An antibody Fv against the DMP19 C-terminal domain protein of Paenibacillus

The target is the DNA mimic protein DMP19 C-terminal domain-containing protein from Paenibacillus, a chain rich in aspartate and glutamate. The starting design is an antibody Fv, with heavy chain residues marked H: and light chain residues marked L:. Residues are numbered sequentially along each chain. The structures and the effects of mutations described here all come from computation, not measurement, and real binding may differ.

Target sequence: MDKETVWQSIWQKVENDGQSSLNKYERIWLNVDGLIGDVNGGGLISFFYNHGADNYKETIEDLETIGAESAITLVNNIGSMFPDGVPPVNIEERNEIIDSWEHDELNEFFENLDEQFYAIMDDLENKLEPVIAEAIKLADE

Starting design: VH: QVQLVESGPGRVKPSQTLSLTCTVSGDSVSTSNYQWNWIRQPAGKELEWIGRIFRKGFTKYNPSLKSRVTISVDRSKNEFSLTLNSVTAADTAVYFCGRNNDDNYIEYWGQGTLVTVSS VL: AIQMTQSPSTLSASVGDRVTITCRASQDIRKLLAWYQQKPGKAPKLLIYDASSLQSGVPTRFSGSGSGTEFTLTISSLQPDDFASYYCQQGFRTGTFGRGTKVEIK

The predicted pose of the binder on its target:
Amino acid sequence: MDKETVWQSIWQKVENDGQSSLNKYERIWLNVDGLIGDVNGGGLISFFYNHGADNYKETIEDLETIGAESAITLVNNIGSMFPDGVPPVNIEERNEIIDSWEHDELNEFFENLDEQFYAIMDDLENKLEPVIAEAIKLADE
Amino acid sequence: QVQLVESGPGRVKPSQTLSLTCTVSGDSVSTSNYQWNWIRQPAGKELEWIGRIFRKGFTKYNPSLKSRVTISVDRSKNEFSLTLNSVTAADTAVYFCGRNNDDNYIEYWGQGTLVTVSS
Amino acid sequence: AIQMTQSPSTLSASVGDRVTITCRASQDIRKLLAWYQQKPGKAPKLLIYDASSLQSGVPTRFSGSGSGTEFTLTISSLQPDDFASYYCQQGFRTGTFGRGTKVEIK
Repeated sequence: MDKETVWQSIWQKVENDGQSSLNKYERIWLNVDGLIGDVNGGGLISFFYNHGADNYKETIEDLETIGAESAITLVNNIGSMFPDGVPPVNIEERNEIIDSWEHDELNEFFENLDEQFYAIMDDLENKLEPVIAEAIKLADE
Repeated sequence: QVQLVESGPGRVKPSQTLSLTCTVSGDSVSTSNYQWNWIRQPAGKELEWIGRIFRKGFTKYNPSLKSRVTISVDRSKNEFSLTLNSVTAADTAVYFCGRNNDDNYIEYWGQGTLVTVSS
Repeated sequence: AIQMTQSPSTLSASVGDRVTITCRASQDIRKLLAWYQQKPGKAPKLLIYDASSLQSGVPTRFSGSGSGTEFTLTISSLQPDDFASYYCQQGFRTGTFGRGTKVEIK
């Protein structure tokens, strides 16, 4: 199967049975690609405002699995700002916390984190490629 | 039924500050996860993205304008604003406000307002 | 910054012609590309999003294709209402627009 067909099947599994229905390669692909998408669309803070951070713990684990230490560091710069050092799973609770932050002082900090993430994006995508290849291989079996 | 309407002065003197407001109906500027954009177009020229604001104050700006531009939100009026400092004749354009959804496509546009920079 | 190269800058065509407009990105933007139509004195109108998805209410003679760095907008049979300027926009980070293609009557 080609990459796009496998990607569509991953989303179908999630829609039908949730993220727990995925094998480890499919989960890493979903979570890391989702992080990349949020950062490209609205910056790192979008990952935390959107449903991506519902899976913050899993996303950190998946980044560790592919050796993406720089991405972990950048994501954790924001993740550690939450009470208890980790974002709540509940999106509404998470959004209210972020809305309480002092945005004027944080804009430059978050812009700098985004620029650092952009600078490591090619390396992150390179680390993701073997995972995608394995997910496609397993889908053919 | 999301609607966006630009308002502000049609004329600004060189070296002064251009200020525009976009009034939004049918959606909430400060509590939705949509991005609120300013775009401009000089007469007969290309569209130029100016910047956007997300939620209550997270901004990104076109690097070519970043030193002169501020976008802000007024939650009580459901509006977002553009301030462009130190204008010149090159800033004469039609200014549009717009909303994009989860992807960075501007689905809803205001009708545009012409701002002329002249003495 | 991601640069968008749009070609041609001007295209002359007749009603009924098949029209193709190309947009190239300076780096891989996946499918994150939109096409807009703009008539003089009006705001742009979204036609295509995600490279190939047709916006609600847009005639089916409009189609988009491509991924990565090369994208096309096709009008299968040009109608009088289609004489306009067309812009691509990358949805990857900063939302850069192409310079536009003016489709004129031949």

In the modelled complex, the second heavy chain loop, CDR-H2, carries most of the contact. H:Phe58 lies among the target's Ile45, Tyr49, Ile98, His103 and Phe110. Around it, H:Arg55 and H:Lys56 form salt bridges with the target's Asp99, H:Lys60 forms one with Asp114, and the backbones of H:Gly57 and H:Thr59 hydrogen-bond to Asn107. H:Asn33 and H:Gln35 in CDR-H1 reach Asn50 and the backbone of Gly41. On the light chain, L:Phe92 and L:Arg93 in CDR-L3 meet the target's Asn40, and L:Arg93 also lies against Tyr118. This design is the first template.

The first round tests L:Arg93Leu, in CDR-L3. The arginine makes two hydrogen bonds with the target's Asn40, one of them backbone to backbone, and rests on Tyr118. In silico, L:Arg93Leu should lower affinity for the target, so the template is kept. Leucine still lies against Tyr118, but both bonds to Asn40 are gone. The likely reason is that a nonpolar side chain cannot replace arginine's polar contact.

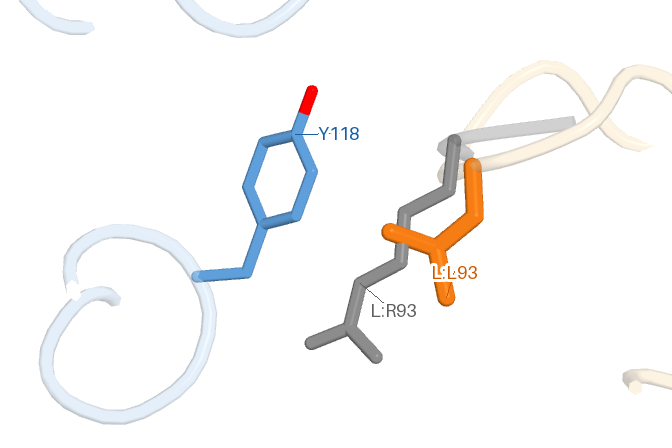
L:Arg93Leu in close-up, with the target's Tyr118; the old side chain is gray, the new one orange and the target blue. In every panel, a dashed line is a polar contact in that particular model; the discussion ignores those that don't recur across predictions.

The next round tests H:Lys60Arg, in CDR-H2. The lysine forms a salt bridge with the target's Asp114 and a hydrogen bond to Tyr118. Put simply, H:Lys60Arg is predicted to make this binder stick to the target about as tightly as before, and the template does not change. The arginine now lies along Glu111, without the salt bridge, while H:Asn104 gains a hydrogen bond to the backbone of Asn40 and L:Arg30 settles against Glu125. Keeping a positive charge beside an acidic patch probably limits the cost.

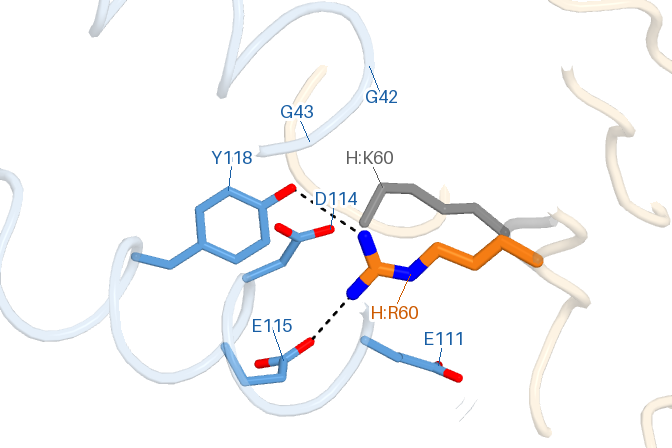
H:Lys60Arg in close-up, with the target's Gly42, Gly43, Glu111, Asp114, Glu115 and Tyr118.

Two mutations come together in the following round, H:Lys60Asn and L:Arg93Ile. They replace the lysine that pairs with the target's Asp114 and the arginine that bonds to Asn40. The annotation for this binder is that the pair is expected to make it bind the target far worse, and the template stands. The model gives no dependable placement, so the new contacts cannot be read. Both mutations remove a positive charge facing an acidic target, which may explain the loss, though their shares cannot be separated.

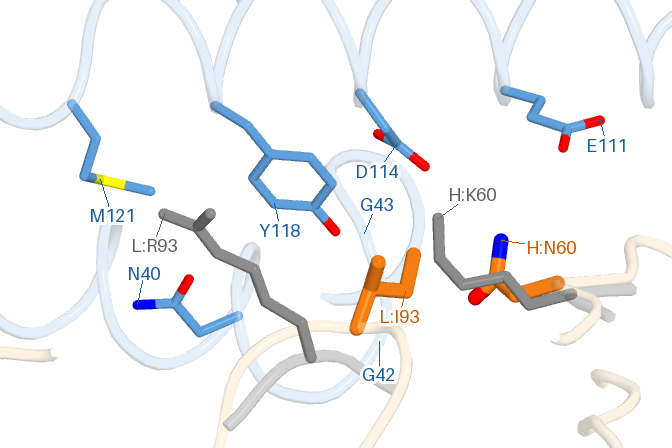
H:Lys60Asn and L:Arg93Ile in close-up, with the target's Asn40, Gly42, Gly43, Glu111, Asp114, Tyr118 and Met121.

The next round tests H:Gly57Leu, in CDR-H2, where the glycine's backbone hydrogen-bonds to the target's Asn107. It is through H:Gly57Leu that the binder is modified, and its predicted affinity for the target falls; the mutation is not carried forward. The leucine comes only marginally close to Asn107, the hydrogen bond is lost, and neighbouring H:Lys56 no longer lies against Asp99. A bulky side chain where there was none probably disturbs a close fit.

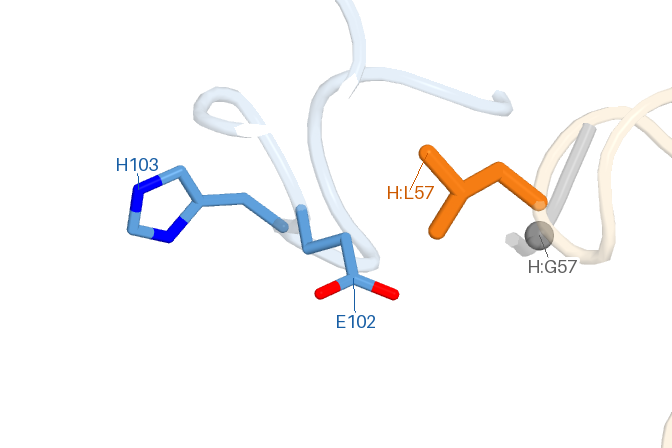
H:Gly57Leu in close-up, with the target's Glu102 and His103.

H:Asn33Ser and H:Thr59Leu are then tried together. H:Asn33, in CDR-H1, hydrogen-bonds to the target's Asn50, and the backbone of H:Thr59 hydrogen-bonds to Asn107. In silico, the two mutations together should lower affinity for the target by a large margin, and the template remains as it was. Serine only skims Asn50, and leucine has just slight contact with Asn107 and Glu111. H:Arg52 gains a hydrogen bond to the backbone of Gly41 as H:Gln35 loses its own. Serine's shorter side chain may not reach as far as asparagine's, but the round does not show which mutation costs more.

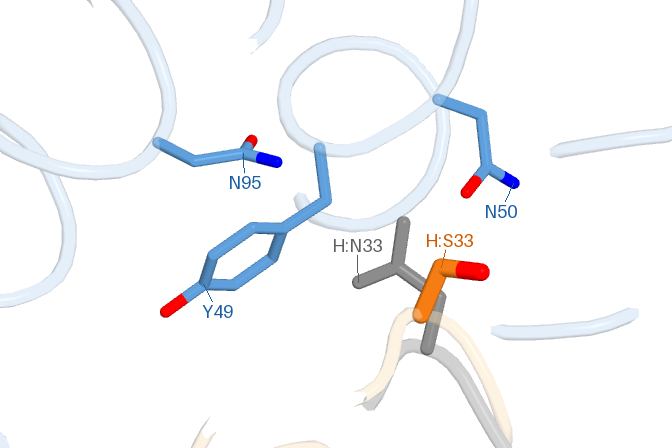
H:Asn33Ser in close-up, with the target's Tyr49, Asn50 and Asn95.

The next round tests L:Gly95Ser, in CDR-L3, at a position with no steady contact to the target. Put simply, L:Gly95Ser is predicted to make this binder stick to the target more tightly, and L:Ser95 joins the template. The serine has no steady contact either, so the contacts do not explain the gain.

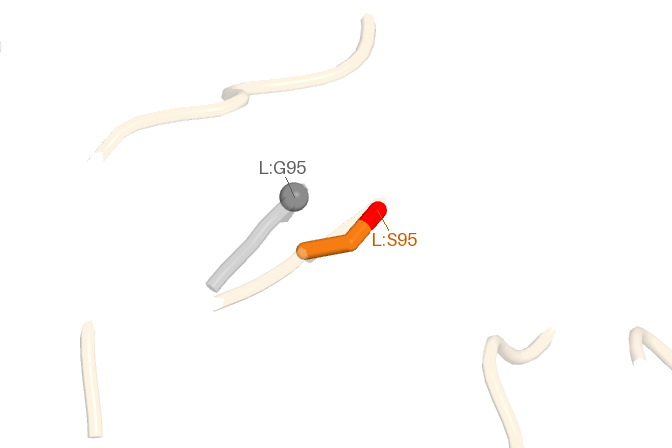
L:Gly95Ser in close-up, with no target residue near enough to be drawn.

On this template, H:Arg55Tyr and L:Leu32Asn are combined. H:Arg55 lies against the target's Tyr49 and Asn95 and forms a salt bridge with Asp99; L:Leu32 is only marginally near Asn40. The binder carrying both is annotated as one expected to bind the target much worse, so neither is kept. H:Tyr55 holds on to Tyr49 alone, and L:Asn32 finds no steady partner. H:Lys56 takes up a salt bridge with Asp99 and a backbone hydrogen bond to His103, but H:Asn33 and H:Gln35 lose their hydrogen bonds. Tyrosine's lack of a positive charge is a plausible part of the cost.

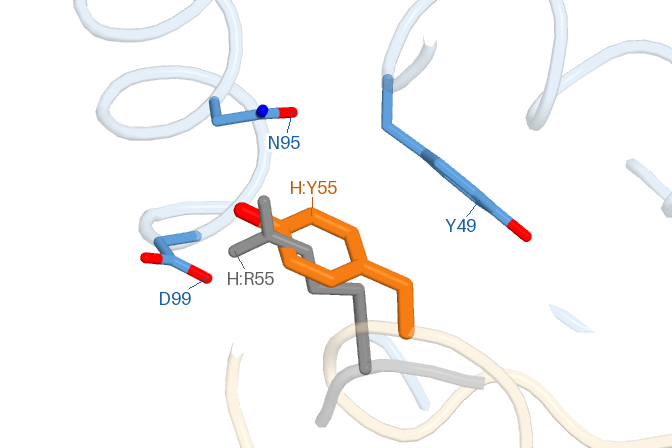
H:Arg55Tyr in close-up, with the target's Tyr49, Asn95 and Asp99.

The following round joins H:Gly57Asp, H:Asn104His and L:Arg93Phe. In the template, the backbone of H:Gly57 bonds to the target's Asn107, the side chain of H:Asn104 in CDR-H3 bonds to the backbones of Asn40 and Gly41, and L:Arg93 holds Asn40 and Tyr118. It is through these three mutations that the binder is modified, and its predicted affinity for the target falls steeply; the template is unchanged. H:Asp57 keeps the backbone bond and adds one to His103, and H:His104 keeps its bonds. L:Phe93 lies against Asp114 and Tyr118 but loses the hydrogen bonds to Asn40. H:Asp57 also sits near the target's Asp104, and this meeting of like charges may contribute.

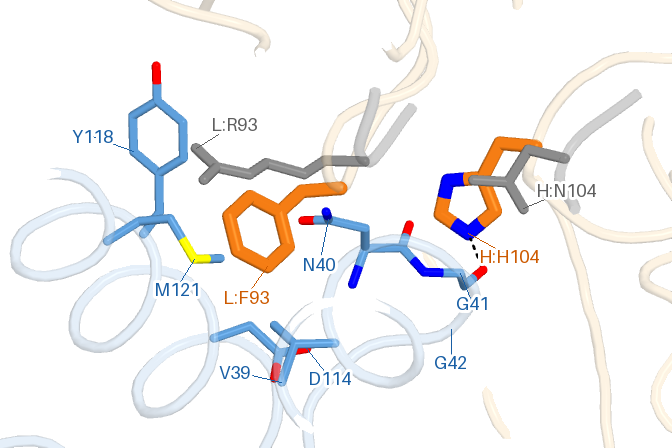
L:Arg93Phe and H:Asn104His in close-up, with the target's Val39, Asn40, Gly41, Gly42, Asp114, Tyr118 and Met121.

H:Gly57Asp returns in the next round, now with L:Arg93Met. The residues replaced are again the glycine bonded to Asn107 and the arginine bonded to Asn40. In silico, this pair should lower affinity for the target, and the template is retained. H:Asp57 hydrogen-bonds to His103 but loses Asn107, while L:Met93 keeps only Tyr118. L:Phe92 gains contact with Met121, yet H:Asn33 loses its hydrogen bonds to Asn50 and the backbone of Tyr49. Methionine, being nonpolar, probably cannot make up for the lost polar contact with Asn40.

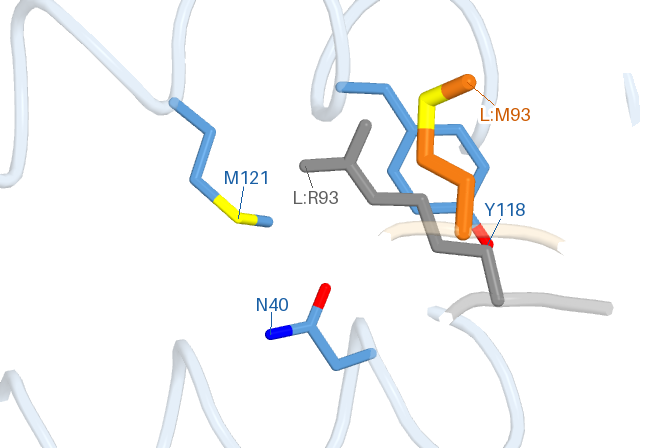
L:Arg93Met in close-up, with the target's Asn40, Tyr118 and Met121.

H:Asn33Asp and L:Arg30Leu make up the following round. H:Asn33 hydrogen-bonds to the target's Asn50 and the backbone of Tyr49, and L:Arg30, in CDR-L1, forms salt bridges with Asp122 and Glu125. Put simply, the two together are predicted to make this binder stick to the target far less tightly, and the template carries on without them. No trustworthy arrangement emerges from which to read new contacts. One mutation adds a negative charge and the other removes a positive one, both likely unfavourable against an acidic surface.

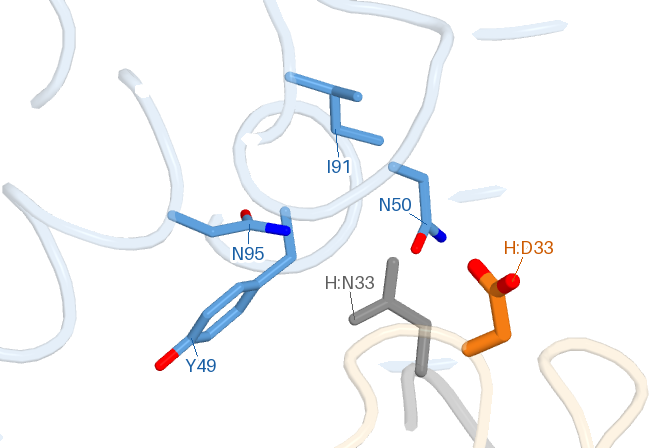
H:Asn33Asp in close-up, with the target's Tyr49, Asn50, Ile91 and Asn95.

Three mutations follow: H:Asn33His, L:Gly91Ala and L:Arg93Ser. They replace the asparagine bonded to Asn50 and the backbone of Tyr49, a glycine that just grazes Asn40, and the arginine bonded to Asn40. The annotation here is that the binder is expected to bind the target far worse, and the template is left alone. The predicted placement is too uncertain to describe contacts. Serine is shorter than arginine and uncharged, which may weaken the light chain's hold, but the three effects cannot be told apart.

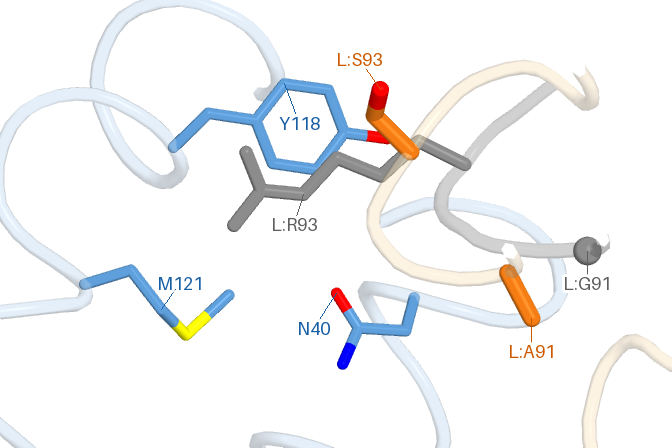
L:Gly91Ala and L:Arg93Ser in close-up, with the target's Asn40, Tyr118 and Met121.

The next round combines H:Lys56Phe, H:Lys60Arg and H:Asn100Ser. H:Lys56 lies against the target's Asp99 and His103 and hydrogen-bonds to the backbone of Asp99; H:Lys60 holds Asp114 and Tyr118; H:Asn100, in CDR-H3, has no steady contact. It is through these three mutations that the binder is modified, and its predicted affinity for the target rises. All three enter the template. The binder shifts on the target, and H:Phe56 now meets Tyr49, Asn95, Ile98, Asp99 and His103. H:Arg60 pairs with Asp114, bonds to Asn107 and lies along Glu111, while H:Ser100 still makes no steady contact. The wider contact of an aromatic ring at position 56 is a likely contributor, though the round does not isolate it.

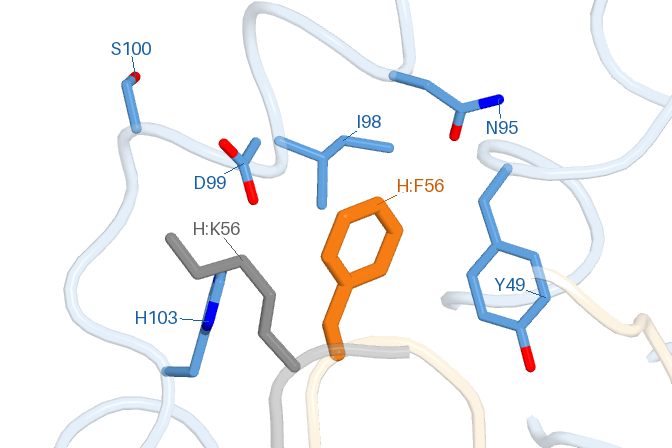
H:Lys56Phe in close-up, with the target's Tyr49, Asn95, Ile98, Asp99, Ser100 and His103.

H:Phe58Trp, H:Asp102Asn and H:Asp103Asn are tried next. H:Phe58 touches Ile45, His103, Asn107 and Phe110. H:Asp102, in CDR-H3, makes backbone hydrogen bonds to Asn40 and Gly41 but lies near the target's Asp38, a like charge; H:Asp103 is only loosely near Asn40. In silico, the trio should lower affinity for the target severely, and the template stays in place. H:Trp58 keeps its neighbours and adds Tyr49, and H:Asn102 bonds to Asp38, Ser46 and the backbone of Gly42. These contacts do not plainly account for so large a loss.

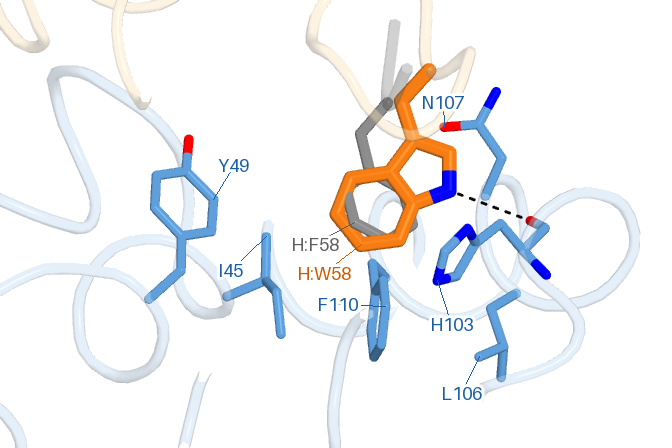
H:Phe58Trp in close-up, with the target's Ile45, Tyr49, His103, Leu106, Asn107 and Phe110.

The following round pairs L:Arg93Gln with L:Thr94Lys. In the current pose, L:Arg93 hydrogen-bonds to Asn40 through its backbone and to the backbone of Tyr118 through its side chain, while L:Thr94 has no steady contact. Put simply, the pair is predicted to make this binder stick to the target more tightly, and both mutations pass into the template. L:Gln93 hydrogen-bonds to Asp114, Tyr118 and the backbone of Val39, and L:Lys94 forms salt bridges with Glu111 and Glu115. The new positive charge beside two glutamates probably helps, though the two changes are not separated.

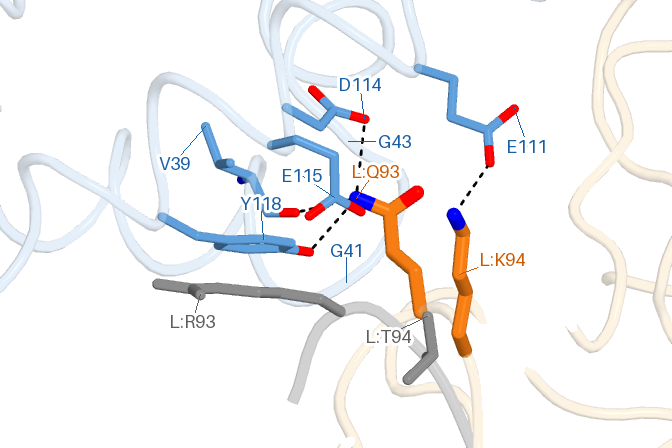
L:Arg93Gln and L:Thr94Lys in close-up, with the target's Val39, Gly41, Gly43, Glu111, Asp114, Glu115 and Tyr118.

H:Arg60Phe and H:Asn104His come next. H:Arg60 forms the salt bridge with Asp114, bonds to Asn107 and lies along Glu111; H:Asn104 bonds to the backbones of Asn40 and Gly41. The double mutant is annotated as expected to bind the target far worse, and the template does not take it up. Its pose is too unsure for any contact to be named. Phenylalanine carries no charge to answer Asp114, a likely part of the loss, with the share of H:His104 unknown.

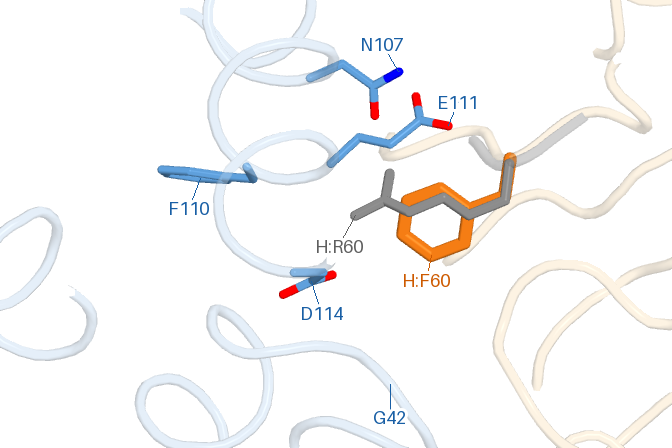
H:Arg60Phe in close-up, with the target's Gly42, Asn107, Phe110, Glu111 and Asp114.

Another round sets H:Phe56Met beside L:Phe92Leu. H:Phe56 spans Tyr49, Asn95, Ile98, Asp99 and His103, and L:Phe92 lies against Asn40 and Tyr118. It is through these two mutations that the binder is modified, and its predicted affinity for the target falls; the template is not altered. H:Met56 has only faint contact with His103, and L:Leu92 keeps Asn40 but loses Tyr118. H:Arg55 regains its salt bridge with Asp99, evidently without making up the difference. Both mutations give up an aromatic ring, which probably reduces the contact surface.

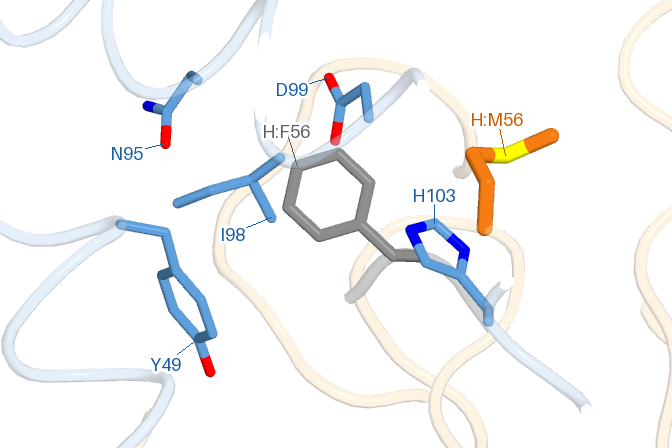
H:Phe56Met in close-up, with the target's Tyr49, Asn95, Ile98, Asp99 and His103.

The best design is therefore the template from the round of L:Arg93Gln and L:Thr94Lys. It also carries L:Gly95Ser, H:Lys56Phe, H:Lys60Arg and H:Asn100Ser, and its predicted affinity is far above that of the starting design.

Final design: VH: QVQLVESGPGRVKPSQTLSLTCTVSGDSVSTSNYQWNWIRQPAGKELEWIGRIFRFGFTRYNPSLKSRVTISVDRSKNEFSLTLNSVTAADTAVYFCGRSNDDNYIEYWGQGTLVTVSS VL: AIQMTQSPSTLSASVGDRVTITCRASQDIRKLLAWYQQKPGKAPKLLIYDASSLQSGVPTRFSGSGSGTEFTLTISSLQPDDFASYYCQQGFQKSTFGRGTKVEIK

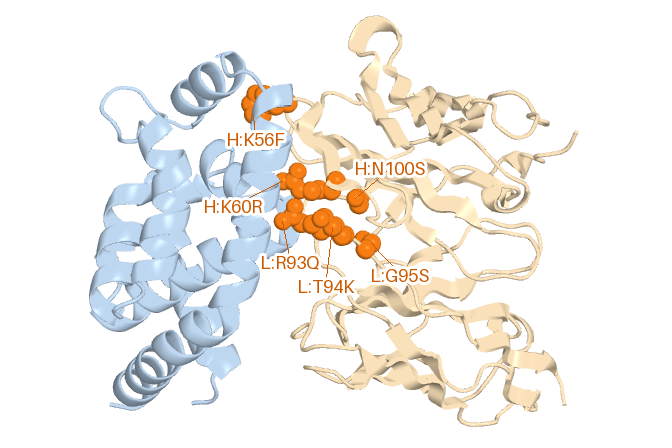
The whole final complex, with the target pale blue, the binder pale orange and the side chains that differ from the start as orange spheres.

What this target wants, as far as the predictions go, is a CDR-H2 with aromatic side chains at its centre and positive charge around them. They favor phenylalanine at H:56 and H:58, against Tyr49, His103 and their neighbours; methionine at the first and tryptophan at the second appear only in losing combinations. At H:60 they favor a positive charge facing Glu111 and Asp114: lysine and arginine score alike when exchanged alone, while asparagine and phenylalanine occur in rounds with large losses. Arginine at H:55 and L:30 is also best kept, though each was replaced only alongside another mutation. H:57 is best left as glycine, since leucine alone is unfavourable and aspartate fares poorly in company. Asparagine at H:33 and H:104 also looks worth keeping, with the same doubt about combined mutations.

On the light chain, L:93 favors a long, polar side chain. Leucine alone costs affinity there, and isoleucine, phenylalanine, methionine and serine all sit in losing combinations, whereas glutamine arrives with a gain shared with L:Lys94. Lysine at L:94 suits the nearby glutamates, and phenylalanine at L:92 appears preferable to leucine. Serine at L:95 helps by itself, for reasons the contacts do not show. Above all, the predictions advise against giving up positive charge near the target's acidic helices, adding negative charge there, or putting bulk at H:57.